A methionine lies on the exposed face of a β-sheet in the bacterial UPF0250 protein RSc0326, flanked by lysine, arginine and tyrosine side chains. This face, with the loops and helices beside it, is the target of an 82-residue minibinder. All structures and binding effects described here are computed predictions, and none has been measured.

Target sequence: MTDANDTPATPPRESLIEYPSDFPIKVMGKMQDDFAETIVQLVQQFDPEFHTGRMEMRPSSGGNYLGLTVIVRATSREQLDALYRALTAHPMVKVVL

Starting binder sequence: QYEYFIYPASSFGGSSEELSLQILLLRLPRFVRYNKGVKVEYKKDGRIIYTYEKTGDKITNILEKDKNGRWVVTIIFEPLNQ

This is the structural model for those sequences.
Amino acid sequence: MTDANDTPATPPRESLIEYPSDFPIKVMGKMQDDFAETIVQLVQQFDPEFHTGRMEMRPSSGGNYLGLTVIVRATSREQLDALYRALTAHPMVKVVL
Amino acid sequence: QYEYFIYPASSFGGSSEELSLQILLLRLPRFVRYNKGVKVEYKKDGRIIYTYEKTGDKITNILEKDKNGRWVVTIIFEPLNQ
């Protein structure tokens, strides 16, 4: 462990996320019958043990959007980033938090 | 015309409300970075406004306290209907 003042500026510890961990992600899009199933199948490409028992869903205030909370087994920063990229790029998905 | 979701901050992970908010704030820049074609405005009052350049749809995130003093995230959908 160093408290040396001559190291190059190291990035701060930027992750508050432990790996592995169960990590909730909000995924929101327009209400349509196949939205939840589509997102489940997408999440399973990054967390193969994911199943609908790890998901909560609720409609928006007016019922035109569906909000999913998917609790994924996050295994690394790289895996979680790849999942975020895939979710964000999906045409059914409006918001990922 | 506006539709929204309200989530407690604690639902974003973390072992405390404060940690959950920190995790959420770390995640917002990633959504912007990975979502090409979204313009982001950070307002002085704490609103974060995403505008989808292709459709003009607007989504606003608001971190605020509810009447019980707990932090919530309100996500407001303001689509432009054409």

The binder's first strand runs along target residues R58 to Y65, its helix reaches from target L16 to T88, and its later strands cover target M28, K94, V95 and L97. Each design makes one mutation in the baseline, the best binder so far, which is initially the starting sequence.

I75V, in the binder's fifth strand, leaves predicted binding about the same. Isoleucine touches target M28 and L97, whereas the shorter valine reaches only M28. The L97 contact appears dispensable here, but giving it up brings no advantage, and I75 stays.

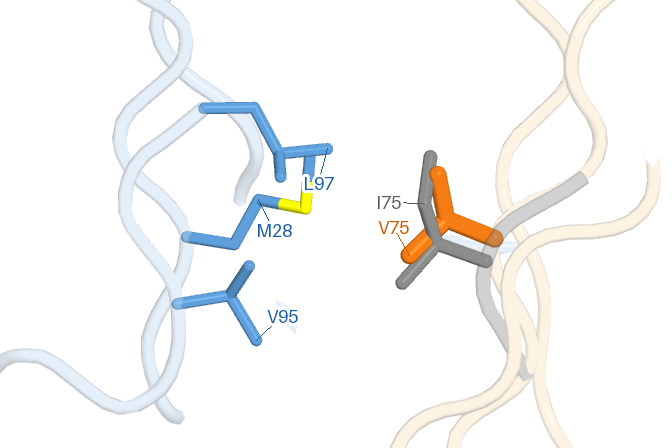
I75V beside target M28, V95 and L97, with the old side chain gray, the new one orange and target residues blue. Here and below, any dashes link polar atoms that lie close in one sampled model; the discussion ignores those that don't recur across predictions.

F31H, in the binder's helix, has a neutral predicted effect. Phenylalanine rests against target T88, V95 and V96, while the more polar histidine only grazes T88 and V96, and binder L24 gains contact with target L97. The phenyl ring may contribute less than its contacts suggest. The baseline is unchanged.

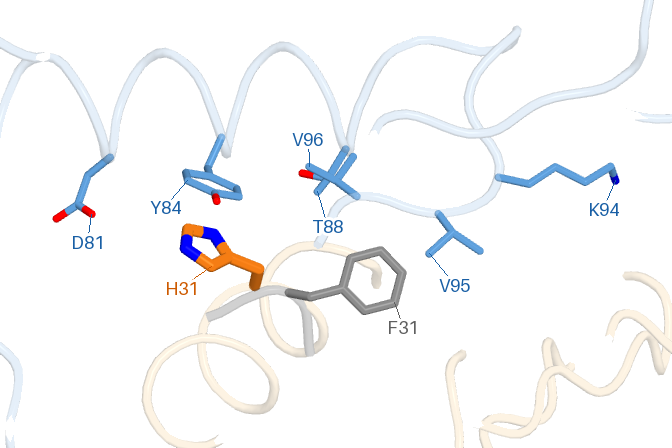
F31H near target T88, V95 and V96.

F5T, in the first strand, is predicted to weaken binding greatly and is discarded. The phenylalanine lies among target M28, R58, P59, S60 and Y65 to G67. With threonine, the binder cannot be placed reliably, so its contacts are unknown. A small, branched side chain probably leaves this hollow unfilled.

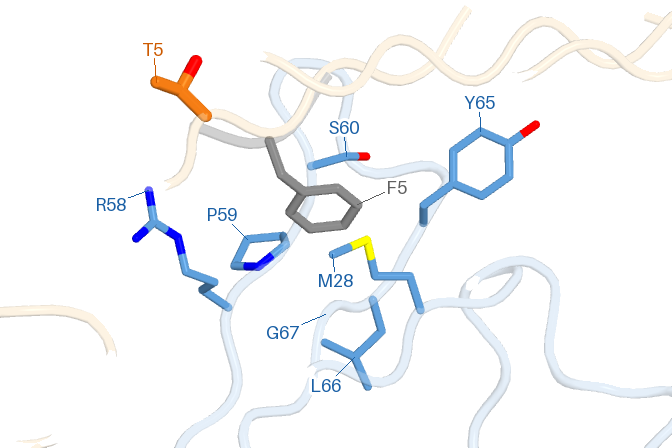
F5T overlaid on the earlier pose, among target M28, R58, Y65 and G67.

F5R gives a far poorer predicted binder and is also set aside. Again, no dependable arrangement of the complex emerges. Arginine has ample length, but it replaces an aromatic ring with a flexible, positive side chain, probably a poor match for target M28 and R58.

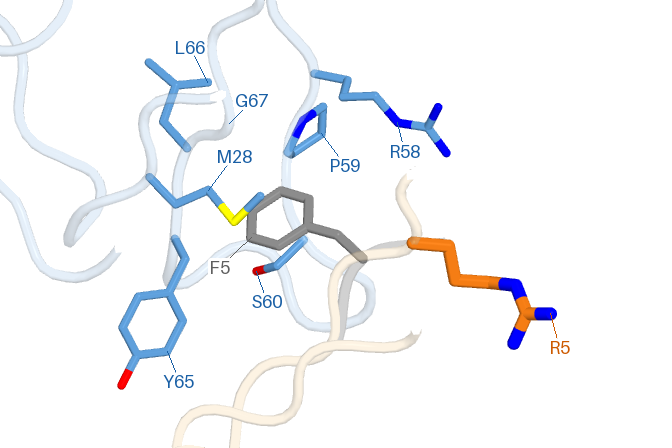
F5R overlaid on the earlier pose, among target M28, R58, P59 and Y65.

With I6T, predicted binding holds steady. Both residues hydrogen-bond to target R58 through their backbone, which plausibly explains why the side chain matters little. Binder L26 also picks up a contact with target E14, without evident benefit, and I6 remains.

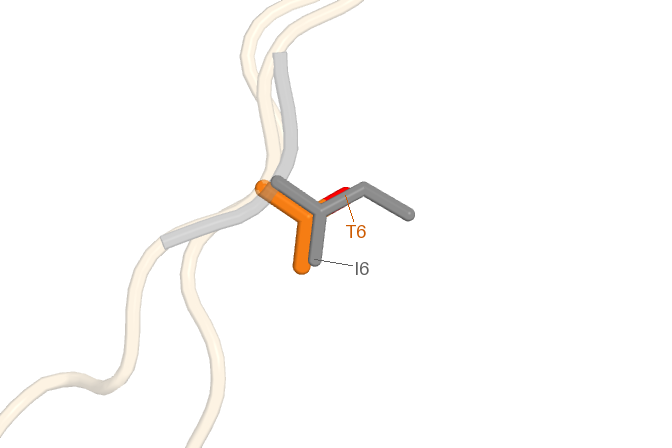
I6T, with no target residue close enough to be drawn.

F5Y is predicted to bind about as well as the baseline. Tyrosine keeps the ring against target M28, R58, P59, S60 and G67, trading the packing on Y65 and L66 for hydrogen bonds to the surrounding target backbone. Set beside threonine and arginine, this suggests that the ring is the useful feature. F5 is retained.

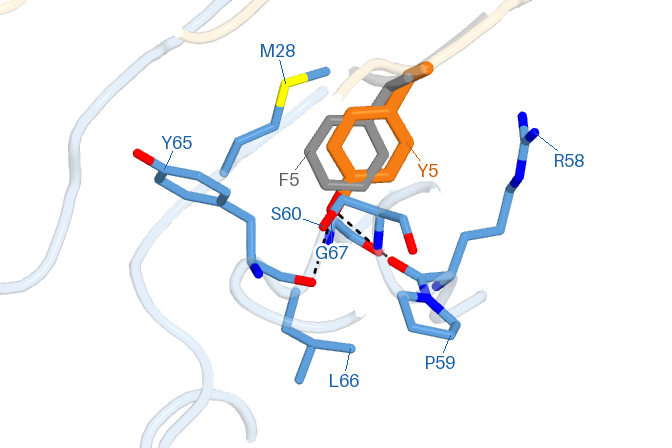
F5Y among target M28, R58, S60, Y65 and G67.

P29E, in the helix, is predicted to strengthen binding greatly and becomes the baseline. Proline has no lasting target contact, whereas glutamate lies against target R13 and forms a salt bridge with it. Binder Q22 and L25 also engage R13, and binder L26 meets target E14, while some helix contacts with target L16, F23 and Y84 disappear. The charge pair is a likely source of the gain, although removing a proline, which interrupts helical hydrogen bonding, may help too.

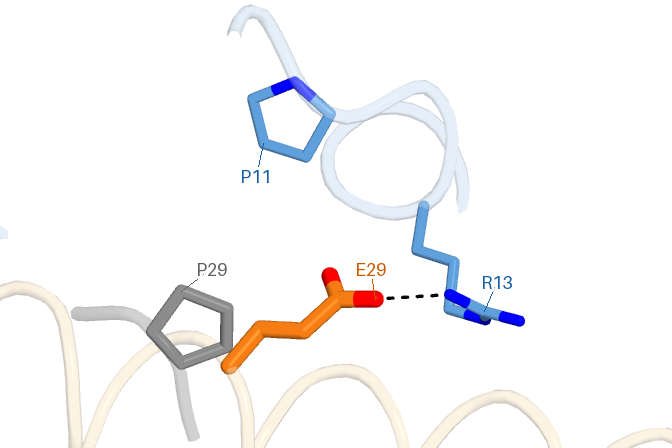
P29E beside target P11 and R13.

E3S makes little difference to predicted binding. Glutamate, in the first strand, hydrogen-bonds to target S60 and N64 and to the backbone of G62 to N64. Serine keeps only a bond to N64 and packing against Y65. A small polar group seems adequate at this loop, but the mutation is not adopted.

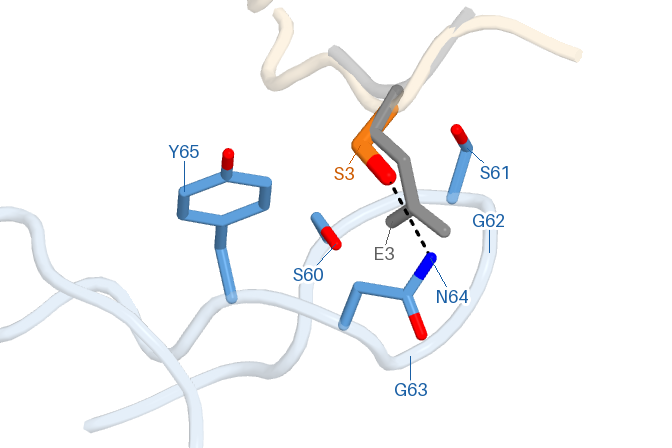
E3S at the target segment from S60 to Y65.

The predicted effect of I59V, in the fourth strand, is negligible. Either side chain reaches target V95, so the extra carbon appears unnecessary. Elsewhere, contacts form with target V96 and K94, and binder S11 loses a backbone hydrogen bond to target K26. I59 stays.

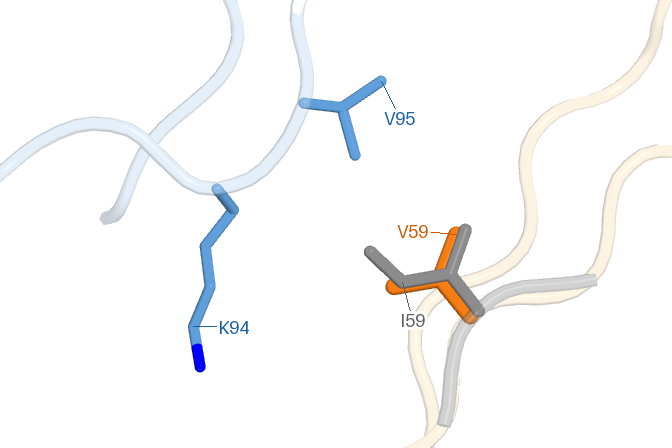
I59V next to target K94 and V95.

R27V, in the helix, yields a comparable predicted binder. Arginine lies against target F23 and L97 and hydrogen-bonds to the backbone of P24 and L97, while valine retains just the L97 packing. Neighboring helix residues exchange contacts with target R13 and E14 for others with L16, F23 and V96, which may compensate. The baseline keeps R27.

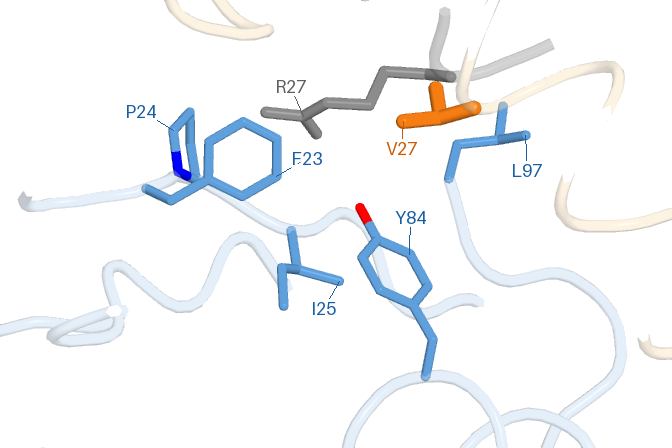
R27V near target F23, P24 and L97.

N81S, near the binder's C-terminus, does not appreciably alter predicted binding and is not carried forward. This fits a loop position where neither residue makes persistent contact with the target.

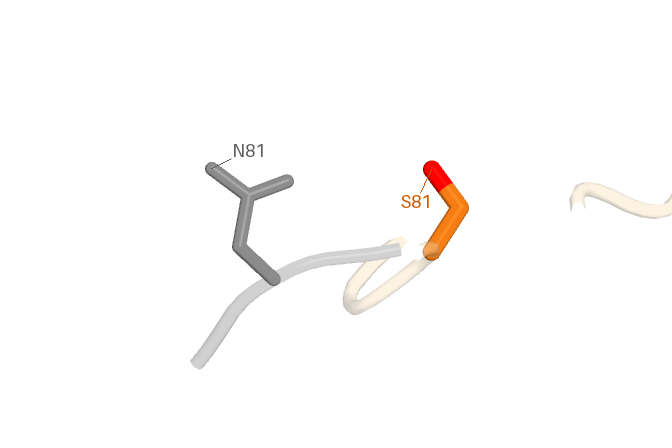
N81S, with the old binder overlaid on the new pose and no target residue near enough to draw.

E3D has a positive predicted effect and joins P29E in the baseline. Aspartate preserves hydrogen bonds to target S60, G62 and N64 and adds bonds to S61, including its backbone. The shorter side chain may seat the carboxylate more snugly in the loop, something serine cannot offer. The gain comes even though binder Q22, L25 and L26 lose their contacts with target R13 and E14.

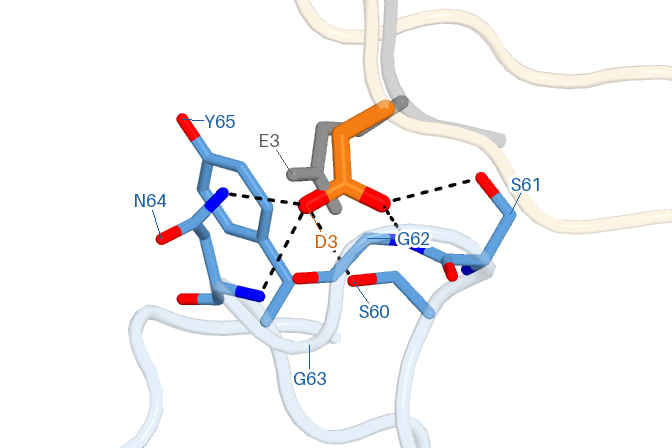
E3D beside target S60, S61, G62 and N64.

Y7L, in the first strand, leaves predicted binding essentially level. Tyrosine leans on target K26 and R58, whereas leucine finds no stable partner, and the backbone bond from binder I6 to target R58 also goes. The contacts do not explain why these losses cost so little. Y7 is kept.

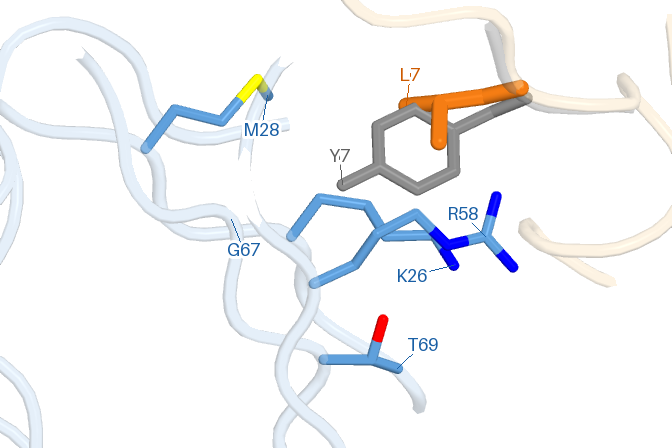
Y7L near target K26, M28 and R58.

For Y2S, the predicted effect is neutral. Both residues merely brush target S61 from the binder's N-terminal end, so the ring presumably adds little. The baseline stands.

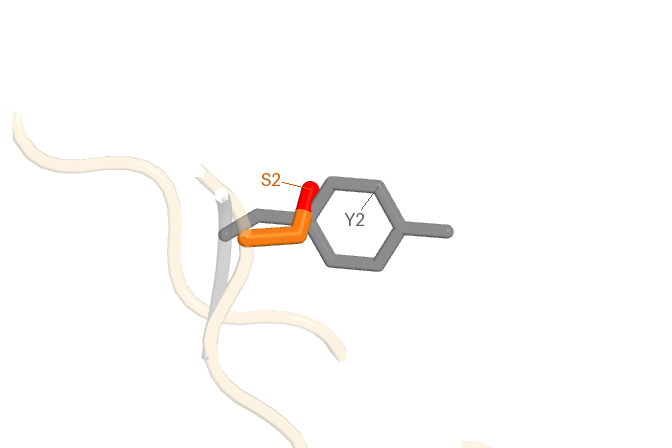
Y2S, with no target residue within drawing distance.

F31G produces a better predicted binder and is carried forward. Glycine gives up the ring's packing against target T88, V95 and V96, and binder N35 loses T88 as well. Meanwhile, binder Q22 and L25 regain target R13, and binder L26 regains target E14. Removing the side chain may let the helix settle in a way that the still bulky histidine, tested on an earlier baseline, does not. This reading is tentative, since glycine usually destabilizes helices.

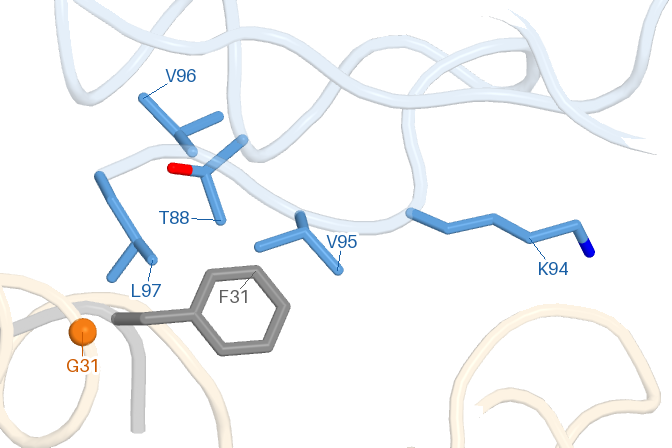
F31G opposite target T88, V95 and V96.

F5H is predicted to neither strengthen nor weaken binding appreciably. Histidine touches less of the hollow, keeping target M28, P59 and S60, but hydrogen-bonds to the backbone of G67. Binder D3 and I59 lose some contact too. Like tyrosine, histidine supports the inference that this site suits a flat aromatic ring. F5 remains in place.

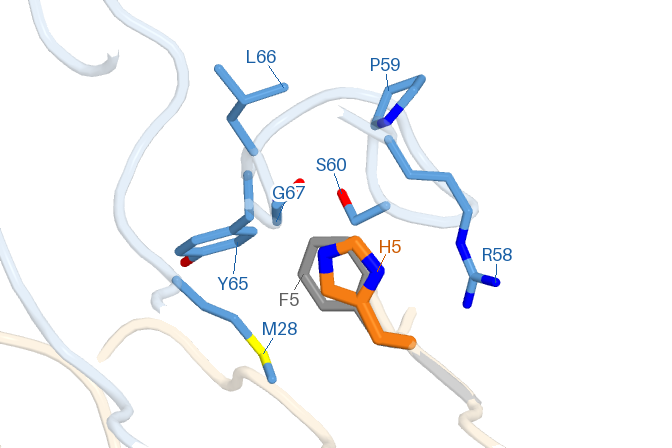
F5H among target M28, P59, S60 and G67.

L26N, in the helix, has little predicted effect and is not adopted. Leucine lies against target R13, E14 and I17, whereas asparagine only skims R13 and E14. Binder Q22, L25 and E29 also lose hydrogen bonding or packing with R13. These contacts therefore seem inessential, and their return is unlikely to explain the F31G result alone.

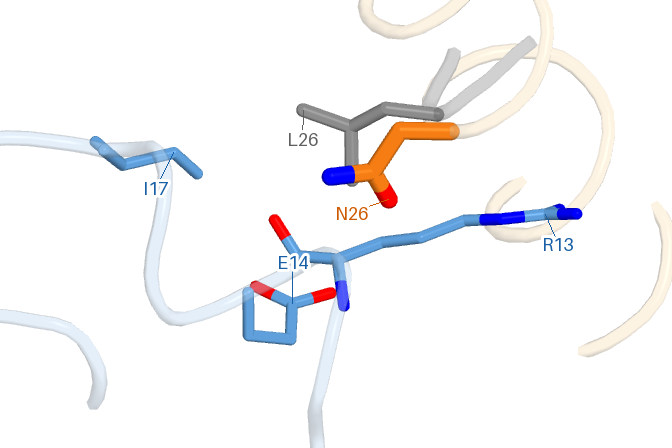
L26N beside target R13, E14 and I17.

R27K gives an equivalent predicted binder, so R27 stays. Lysine, also long and positive, reproduces the packing on target F23 and L97 and the hydrogen bonds to the backbone of P24 and L97. Nearby, binder L19 gains target L16 while binder R30 loses target L80.

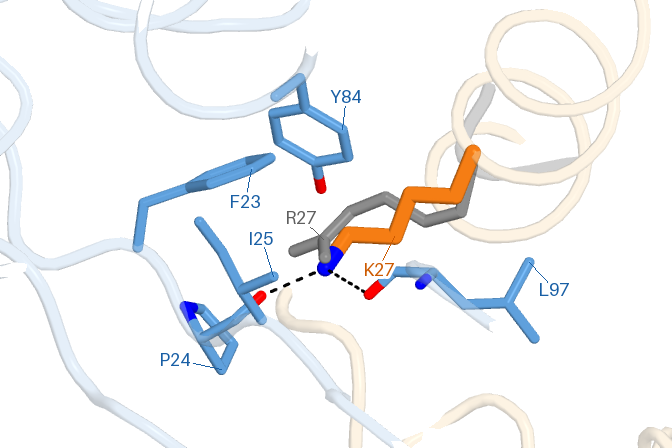
R27K near target F23, P24 and L97.

The best design overall combines E3D, P29E and F31G. It is a far better predicted binder than the starting sequence, and its interface is modelled with confidence.

Final binder sequence: QYDYFIYPASSFGGSSEELSLQILLLRLERGVRYNKGVKVEYKKDGRIIYTYEKTGDKITNILEKDKNGRWVVTIIFEPLNQ

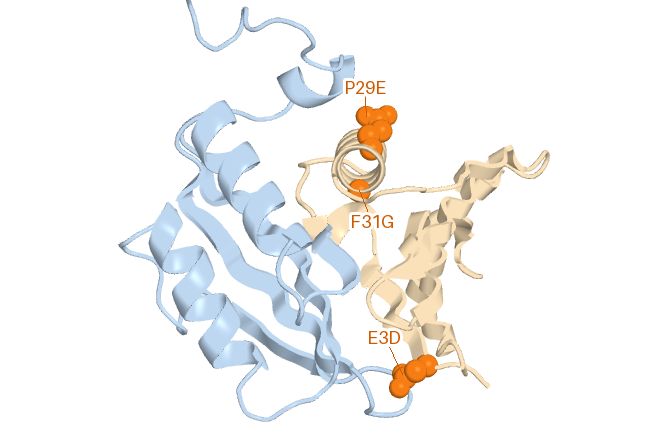
The final complex, with the target pale blue, the binder pale orange and the changes E3D, P29E and F31G as orange spheres.

Against this target, the predictions favor an aromatic ring at binder position 5, in the hollow beside target M28 and R58. Phenylalanine, tyrosine and histidine all serve, while threonine and arginine are the substitutions to avoid. They also favor glutamate over proline at position 29, facing target R13; aspartate at position 3, bonding into the target's S60 to N64 loop; and glycine over phenylalanine at position 31. Binder positions 7, 26, 27, 59 and 75 touch the target but individually accept smaller side chains, so a visible contact is not in itself evidence that a residue carries predicted binding.